# Mutating a minibinder against a phage tail assembly chaperone

The target is a phage tail assembly chaperone from Lactobacillaceae, or possibly one domain of it. The site is mostly helical, mixing hydrophobic side chains with glutamines and aspartates, and a 66-residue binder lays two helices against it. All structures and binding effects here come from computation, not experiment.

Target sequence: MLKIKLNLLKIKRTILIKGGASNVVKIANLSKFANNVALNQLKLVDANTDDTASLINSSNTMIDSQDAFIGEVEKSLKEVFHLNKKEVDRVMDEVSVPDLMAFVNYVYGRMNGATDEDFEQAPKD

Starting binder: SDEDLKEAKDLKKRAKKYYDSYNDALKEAEENGDSEESIEFIKFFIRSQKSLIGKLQGLIDELENN

The predicted pose of the binder on its target:
């Protein structure tokens, strides 16, 4: 069982999550979605598109990656962190994509042996 | 085409929502005295969304003028 602080989600409590293979796979998958957001941000900044279809497709890909990450976070809040509906709705309304990505990085690190002291922003004062 | 113009306008609207959200996050981070690294991370997202909006606006202008 891992103690996970929820302060990056603007929730003032600590929860216990199982560190077993099922949750490790789910958090690794969530981290993959976070990485895809960052990748698509970089690709669009450097994109040189000569036609309408290419720009529309690249724009859809970038925006869709942000939507998909948010959806995957919402799913994990229910399935891994077992937050109630009110908490999930509040996080989805109030927590920005950069802060959600920081939370994912924190949890991923904790599941791989990092401590709370390794994450200054996770115990944000 | 009319379909492309409609889609470009929709994409710009969706990108604007993310842009506004990231600016709100930046304002909060600055008020809370968050680390320079955290603030720069948010600014990266703002710059990226601003670039996207600009490219889509250029496309919209082109399609509306033809």
């Amino acid at each position: 069982m891992l103690k996970i602080k929820l302060n990056l989600l603007k929730i003032k409590r600590t929860i216990l999550i199982k560190g077993g293979a099922s949750n490790v796979v789910k958090i690794a998958n969530l981290s993959k979605f976070a990485n895809n957001v960052a990748l698509n941000q970089l690709k669009l900044v450097d994109a040189n598109t000569d036609d309408t279809a290419s720009l529309i497709n690249s724009s859809n890909t970038m925006i869709d990656s942000q939507d998909a990450f948010i959806g995957e976070v919402e799913k994990s809040l229910k399935e891994v962190f077992h937050l109630n509906k009110k908490e999930v709705d509040r996080v989805m309304d109030e927590v920005s994509v950069p802060d959600l990505m920081a939370f994912v990085n924190y949890v991923y690190g904790r599941m791989n042996g990092a401590t709370d002291e390794d994450f200054e922003q996770a115990p944000k004062d | 085409s009319d379909e492309d113009l409609k889609e470009a306008k929709d994409l710009k609207k969706r990108a604007k929502k993310y842009y506004d959200s990231y600016n709100d996050a930046l304002k909060e981070a600055e008020e809370n005295g968050d680390s320079e690294e955290s603030i720069e991370f948010i600014k990266f997202f703002i710059r990226s969304q601003k670039s996207l909006i600009g490219k889509l606006q250029g496309l919209i202008d082109e399609l509306e003028n033809n």

Each mutant is made from the best design so far and compared with it.

## Y18W

Y18, on the binder's first helix, packs against the target's Q66, I70 and V97 and hydrogen bonds to its D67, backbone included. Put simply, Y18W is predicted to make the binder stick far less tightly. Tryptophan keeps the packing but loses the hydrogen bonds, so the tyrosine hydroxyl probably matters.

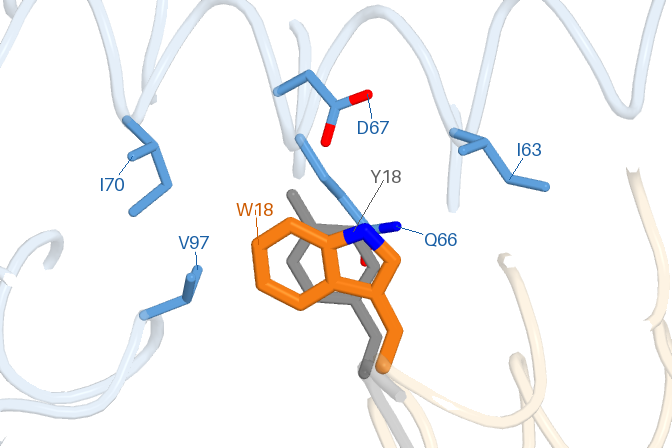
Y18W, with the old side chain gray, the new one orange and the target's Q66, D67, I70 and V97 blue. Throughout, dashed lines are the polar contacts of just the one model drawn; the text counts only contacts that most of the models share.

## S38K/S48A

On the second helix, S38 has no lasting target contact, while S48 packs against and hydrogen bonds to the target's Q41. Here the pair raises predicted binding and is carried forward. K38 forms a salt bridge with the target's D99. A48 keeps only the packing, and binder Q49 picks up a hydrogen bond to Q41. Either mutation could be responsible.

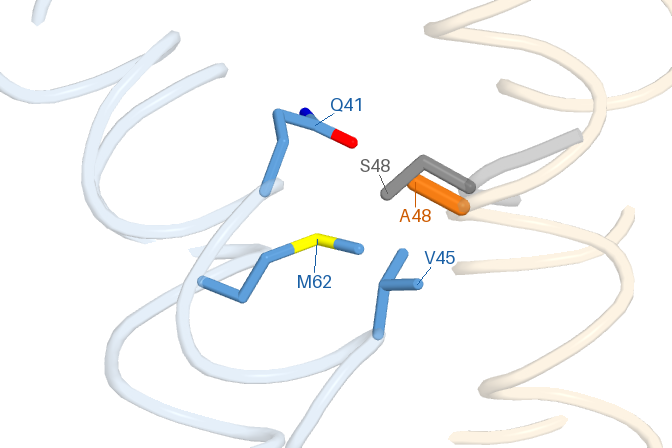
S48A beside the target's Q41, V45 and M62.

## Q49S/L56F

Both sit on the second helix. Q49 hydrogen bonds to the target's Q41 and Q66 and lies against its M62; L56 just grazes its S59. This mutant is predicted to bind far less tightly. No reliable bound arrangement emerges, so the two effects cannot be separated.

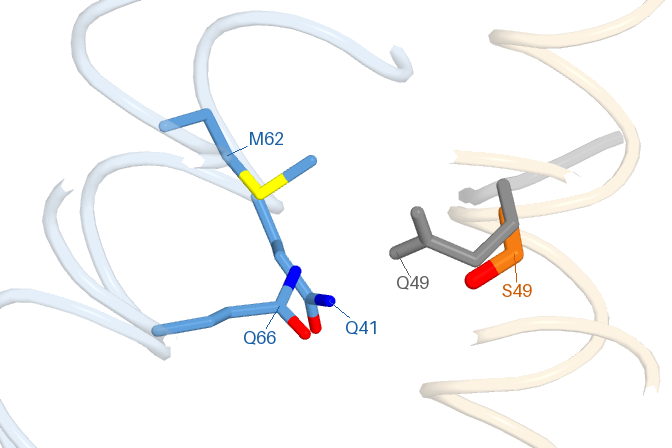
Q49S with the target's Q41, M62 and Q66.

## L11F

L11, on the first helix, nestles among the target's I56, S59, N60 and I63. Against the best design so far, L11F sharply lowers predicted affinity. The ring no longer packs against I56, and binder E7 loses its hydrogen bond to N60, suggesting a poor fit for an aromatic.

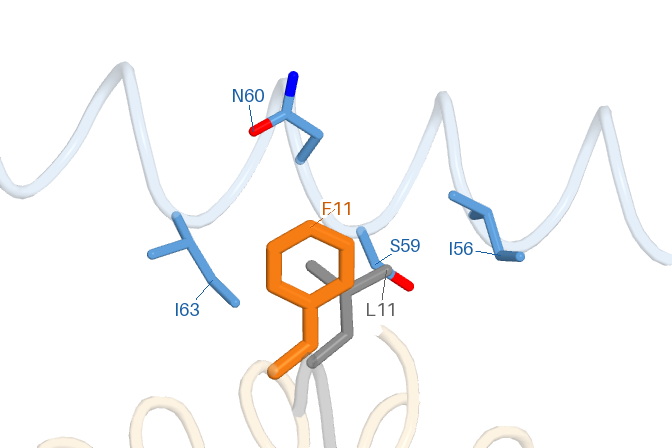
L11F among the target's I56, S59, N60 and I63.

## L11A/E28I

L11 changes again, along with E28, which forms a salt bridge from the first helix to the target's K10. The pair is predicted to make the binder stick less tightly. A11 only brushes the target's S59, N60 and I63, and I28 hardly reaches K10. Lost packing or lost charge pairing could explain it.

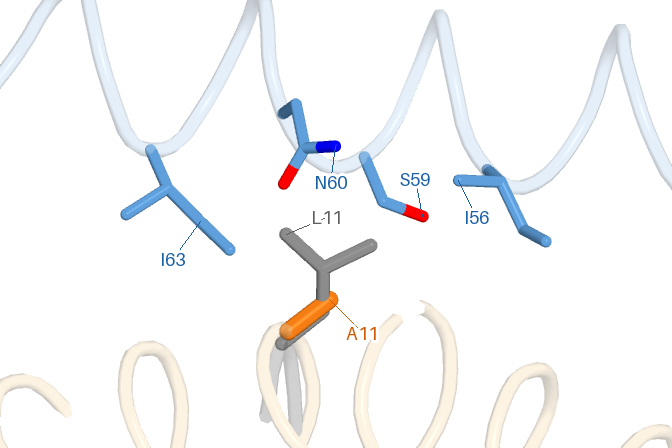
L11A facing the target's I56, S59, N60 and I63.

## E37Y

E37, early in the second helix, makes glancing contact with the target's A122. Here E37Y lowers predicted binding. The tyrosine rests against D125 at the target's C-terminus, and the contacts do not explain the loss.

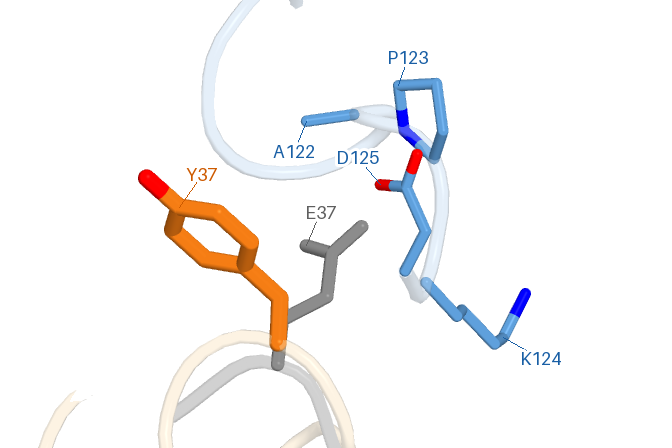
E37Y near the target's A122 to D125.

## L52F

L52, on the second helix, packs against the target's L44, S59, M62 and I63. The L52F mutant is expected to bind far less tightly. Phenylalanine meets the same four residues, but binder L11 loses I63 while Y18 gains it. The extra bulk probably disturbs the neighboring packing.

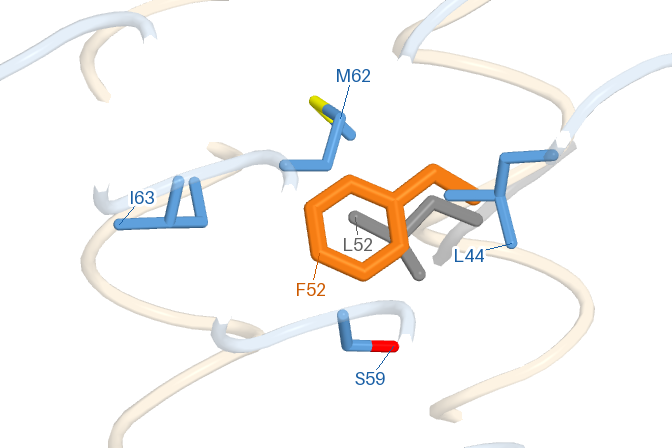
L52F among the target's L44, S59, M62 and I63.

## S35A/L56A

S35, in the binder's loop, skims the target's A122, and L56 skims its S59. Relative to the best design so far, the pair greatly lowers predicted affinity. The complex cannot be modelled with confidence. Such light contacts explain little, though either residue might support the binder's own fold.

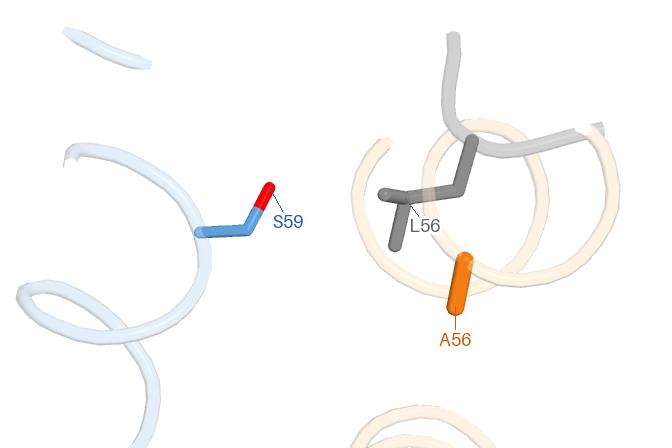
L56A opposite the target's S59.

## K55Y

K55, on the second helix, hydrogen bonds to the target backbone at L44 and A47 and lies along the target's L55. Put simply, K55Y loosens predicted binding. Tyrosine packs against the target's T49 and L55 but makes neither hydrogen bond. The lysine amine likely suits those backbone carbonyls better.

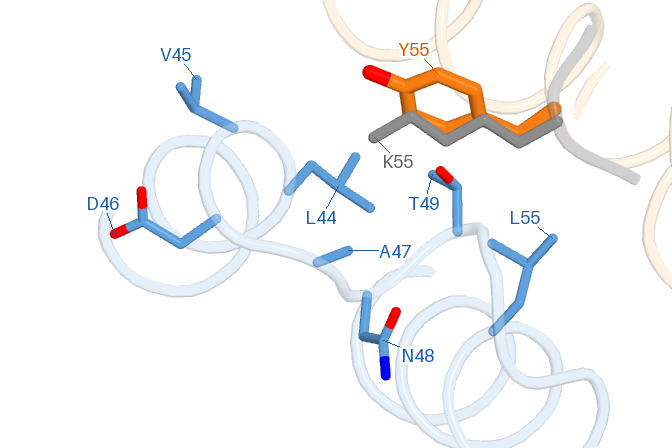
K55Y beside the target's L44, A47, T49 and L55.

## Y22F

Y22, on the first helix, hydrogen bonds to the target's Q66 and rests on its V97 and P98. Here Y22F lowers predicted binding. The ring stays on V97 and P98, but its hydrogen bond goes, as do both of binder Q49's. The hydroxyl seems to organize a small polar network.

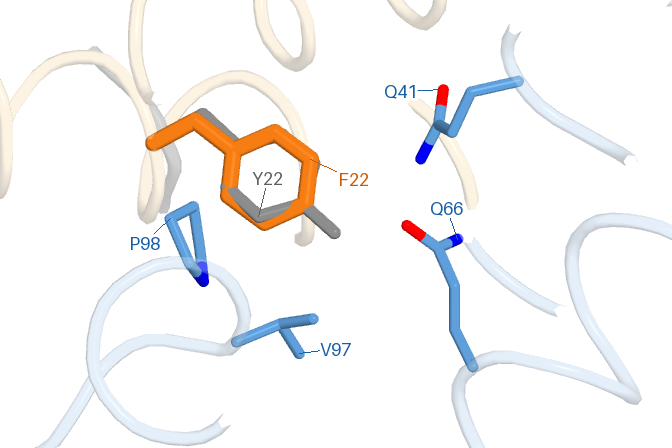
Y22F with the target's Q41, Q66, V97 and P98.

## E37L/A48L

E37 lightly touches the target's A122, and A48 sits against its Q41. This mutant is predicted to bind far less tightly. L37 finds no lasting partner. L48 still meets Q41, but binder F44 loses its packing on the target's Q41 and L42, and Q49 its bond to Q41. Crowding at 48 is plausible, although E37L may contribute.

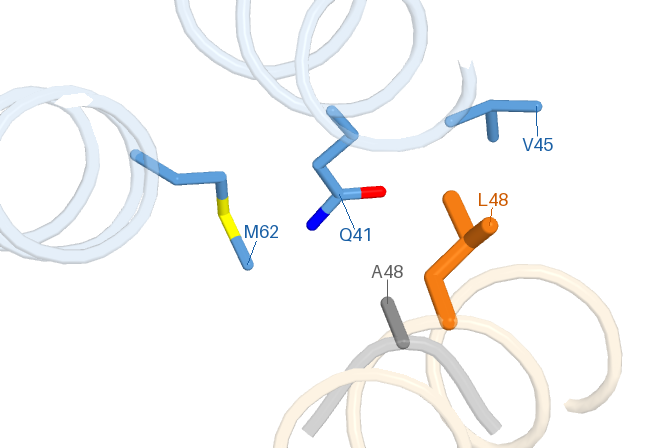
A48L beside the target's Q41, V45 and M62.

## L52A

L52 is still packed against the target's L44, S59, M62 and I63. Compared with the best design so far, L52A raises predicted affinity and is kept. Alanine only brushes the first three. Binder Y22 gains packing on the target's Q66, and K55 trades its bond to the target's L44 backbone for one to T49. Taken with L52F, this suggests that less bulk lets the helices settle better.

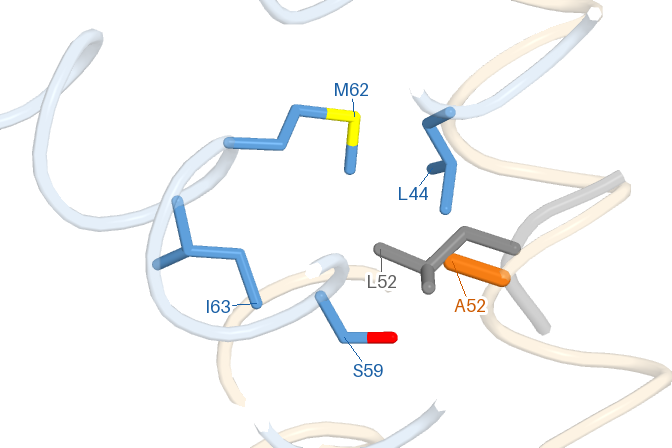
L52A facing the target's L44, S59, M62 and I63.

## E28I

E28, paired with the target's K10, now changes alone. E28I is predicted to leave the binder sticking about as tightly as before, and is not kept. Isoleucine makes no lasting contact, so the salt bridge appears dispensable. That points to L11A as the cause of the L11A/E28I loss, though the background now differs.

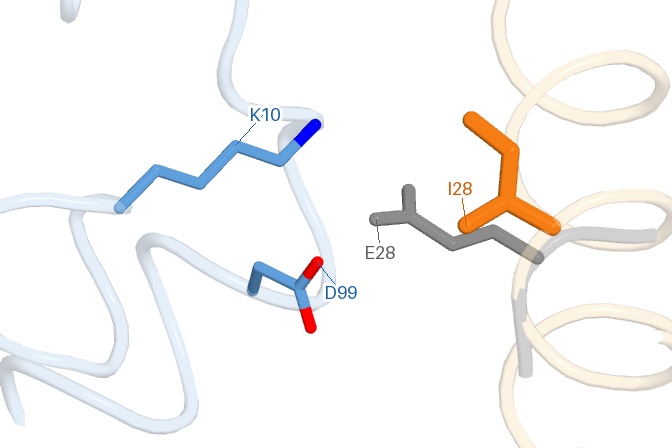
E28I near the target's K10 and D99.

## D4G

D4, early in the first helix, packs against the target's T52 and I56. Here D4G lowers predicted binding. Glycine scarcely reaches I56, and binder K55 loses its bond to the target's T49. Lost packing and a more flexible helix are both plausible causes.

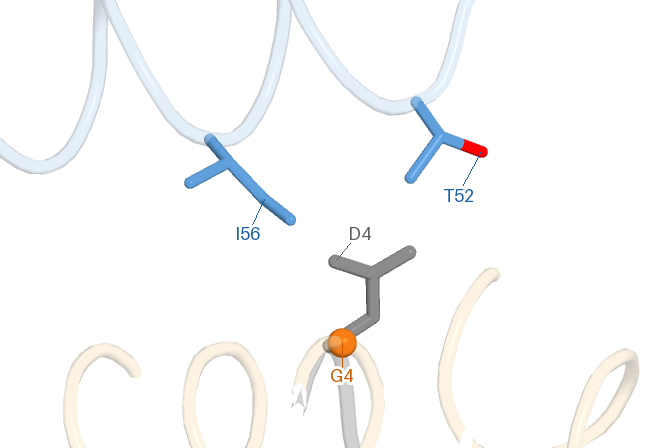
D4G opposite the target's T52 and I56.

## E28S

E28, still bridged to the target's K10, becomes a small polar residue. The mutant is predicted to bind about as tightly as the best design so far, which stays. Serine also has no lasting partner, again suggesting that this salt bridge adds little.

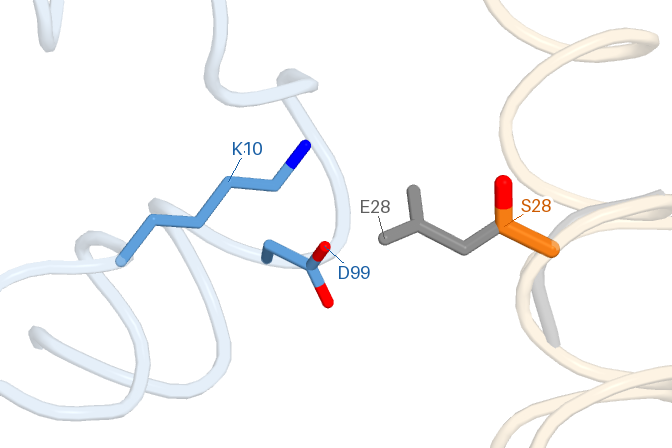
E28S near the target's K10 and D99.

## Q49R

Q49 links the target's Q41 and Q66 while lying against its M62. Against the best design so far, Q49R sharply lowers predicted affinity. Arginine keeps these contacts, but binder L11 loses the target's I63, and Y18 loses its I70 and the D67 backbone. The longer, charged side chain probably displaces the first helix.

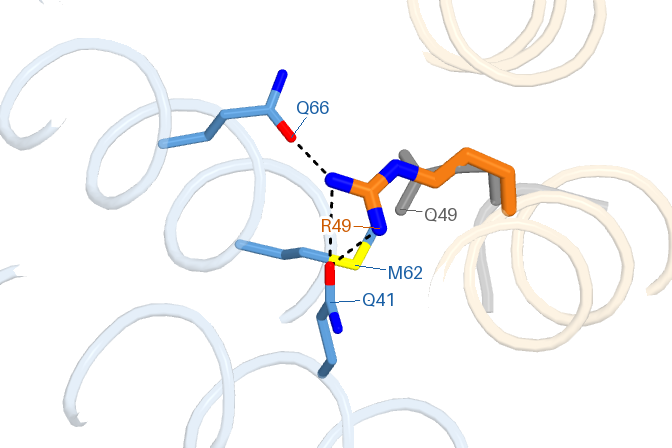
Q49R with the target's Q41, M62 and Q66.

## F45S

F45, on the second helix, packs against the target's V37, Q41 and M101. Put simply, F45S is predicted to make the binder stick more tightly, and it is kept. Serine hydrogen bonds to Q41, as does binder Y22, while Q49 lets go of it. Binder A25 now reaches the target's P98. Removing the ring may allow a closer approach and better polar pairing.

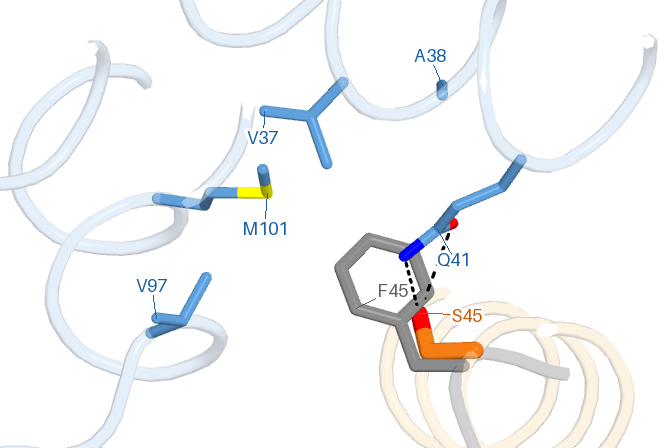
F45S with the target's V37, Q41 and M101.

## What this target wants

The best design overall is S38K/F45S/S48A/L52A, predicted to bind far more tightly than the starting binder.

Final binder: SDEDLKEAKDLKKRAKKYYDSYNDALKEAEENGDSEEKIEFIKFSIRAQKSAIGKLQGLIDELENN

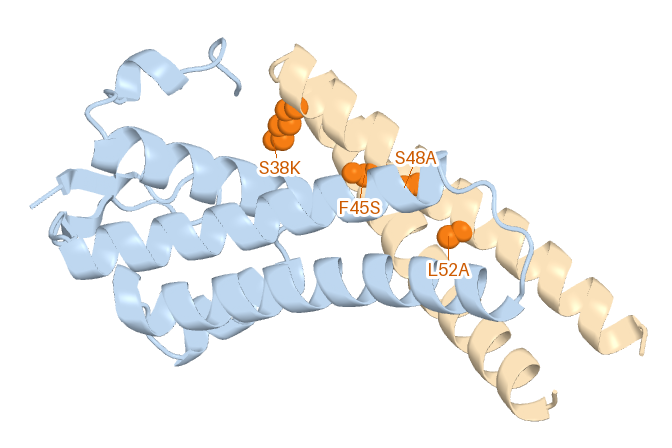
The final complex, with the target pale blue, the binder pale orange and the changed side chains as orange spheres.

On the binder's first helix, the predictions favor leucine at 11 against the target's I56 and I63, tyrosines at 18 and 22 bonding to its D67 and Q66, and aspartate over glycine at 4. Binder R14 pairs with the target's D64 and D67 but is untested. Position 28 tolerates losing its charge.

On the second helix, they favor glutamine at 49 for the target's Q66, lysine at 55 for its backbone, and small residues facing its Q41 and L44: serine at 45 and alanine at 52. Alanine at 48 and lysine at 38, which pairs with the target's D99, are supported only together.

The predictions argue against larger aromatics at 11, 18 and 52, tyrosine at 37 or 55, arginine at 49 and removing the hydroxyl at 22. Enlarging 48 or replacing binder L56 also looks risky, though neither is tested alone.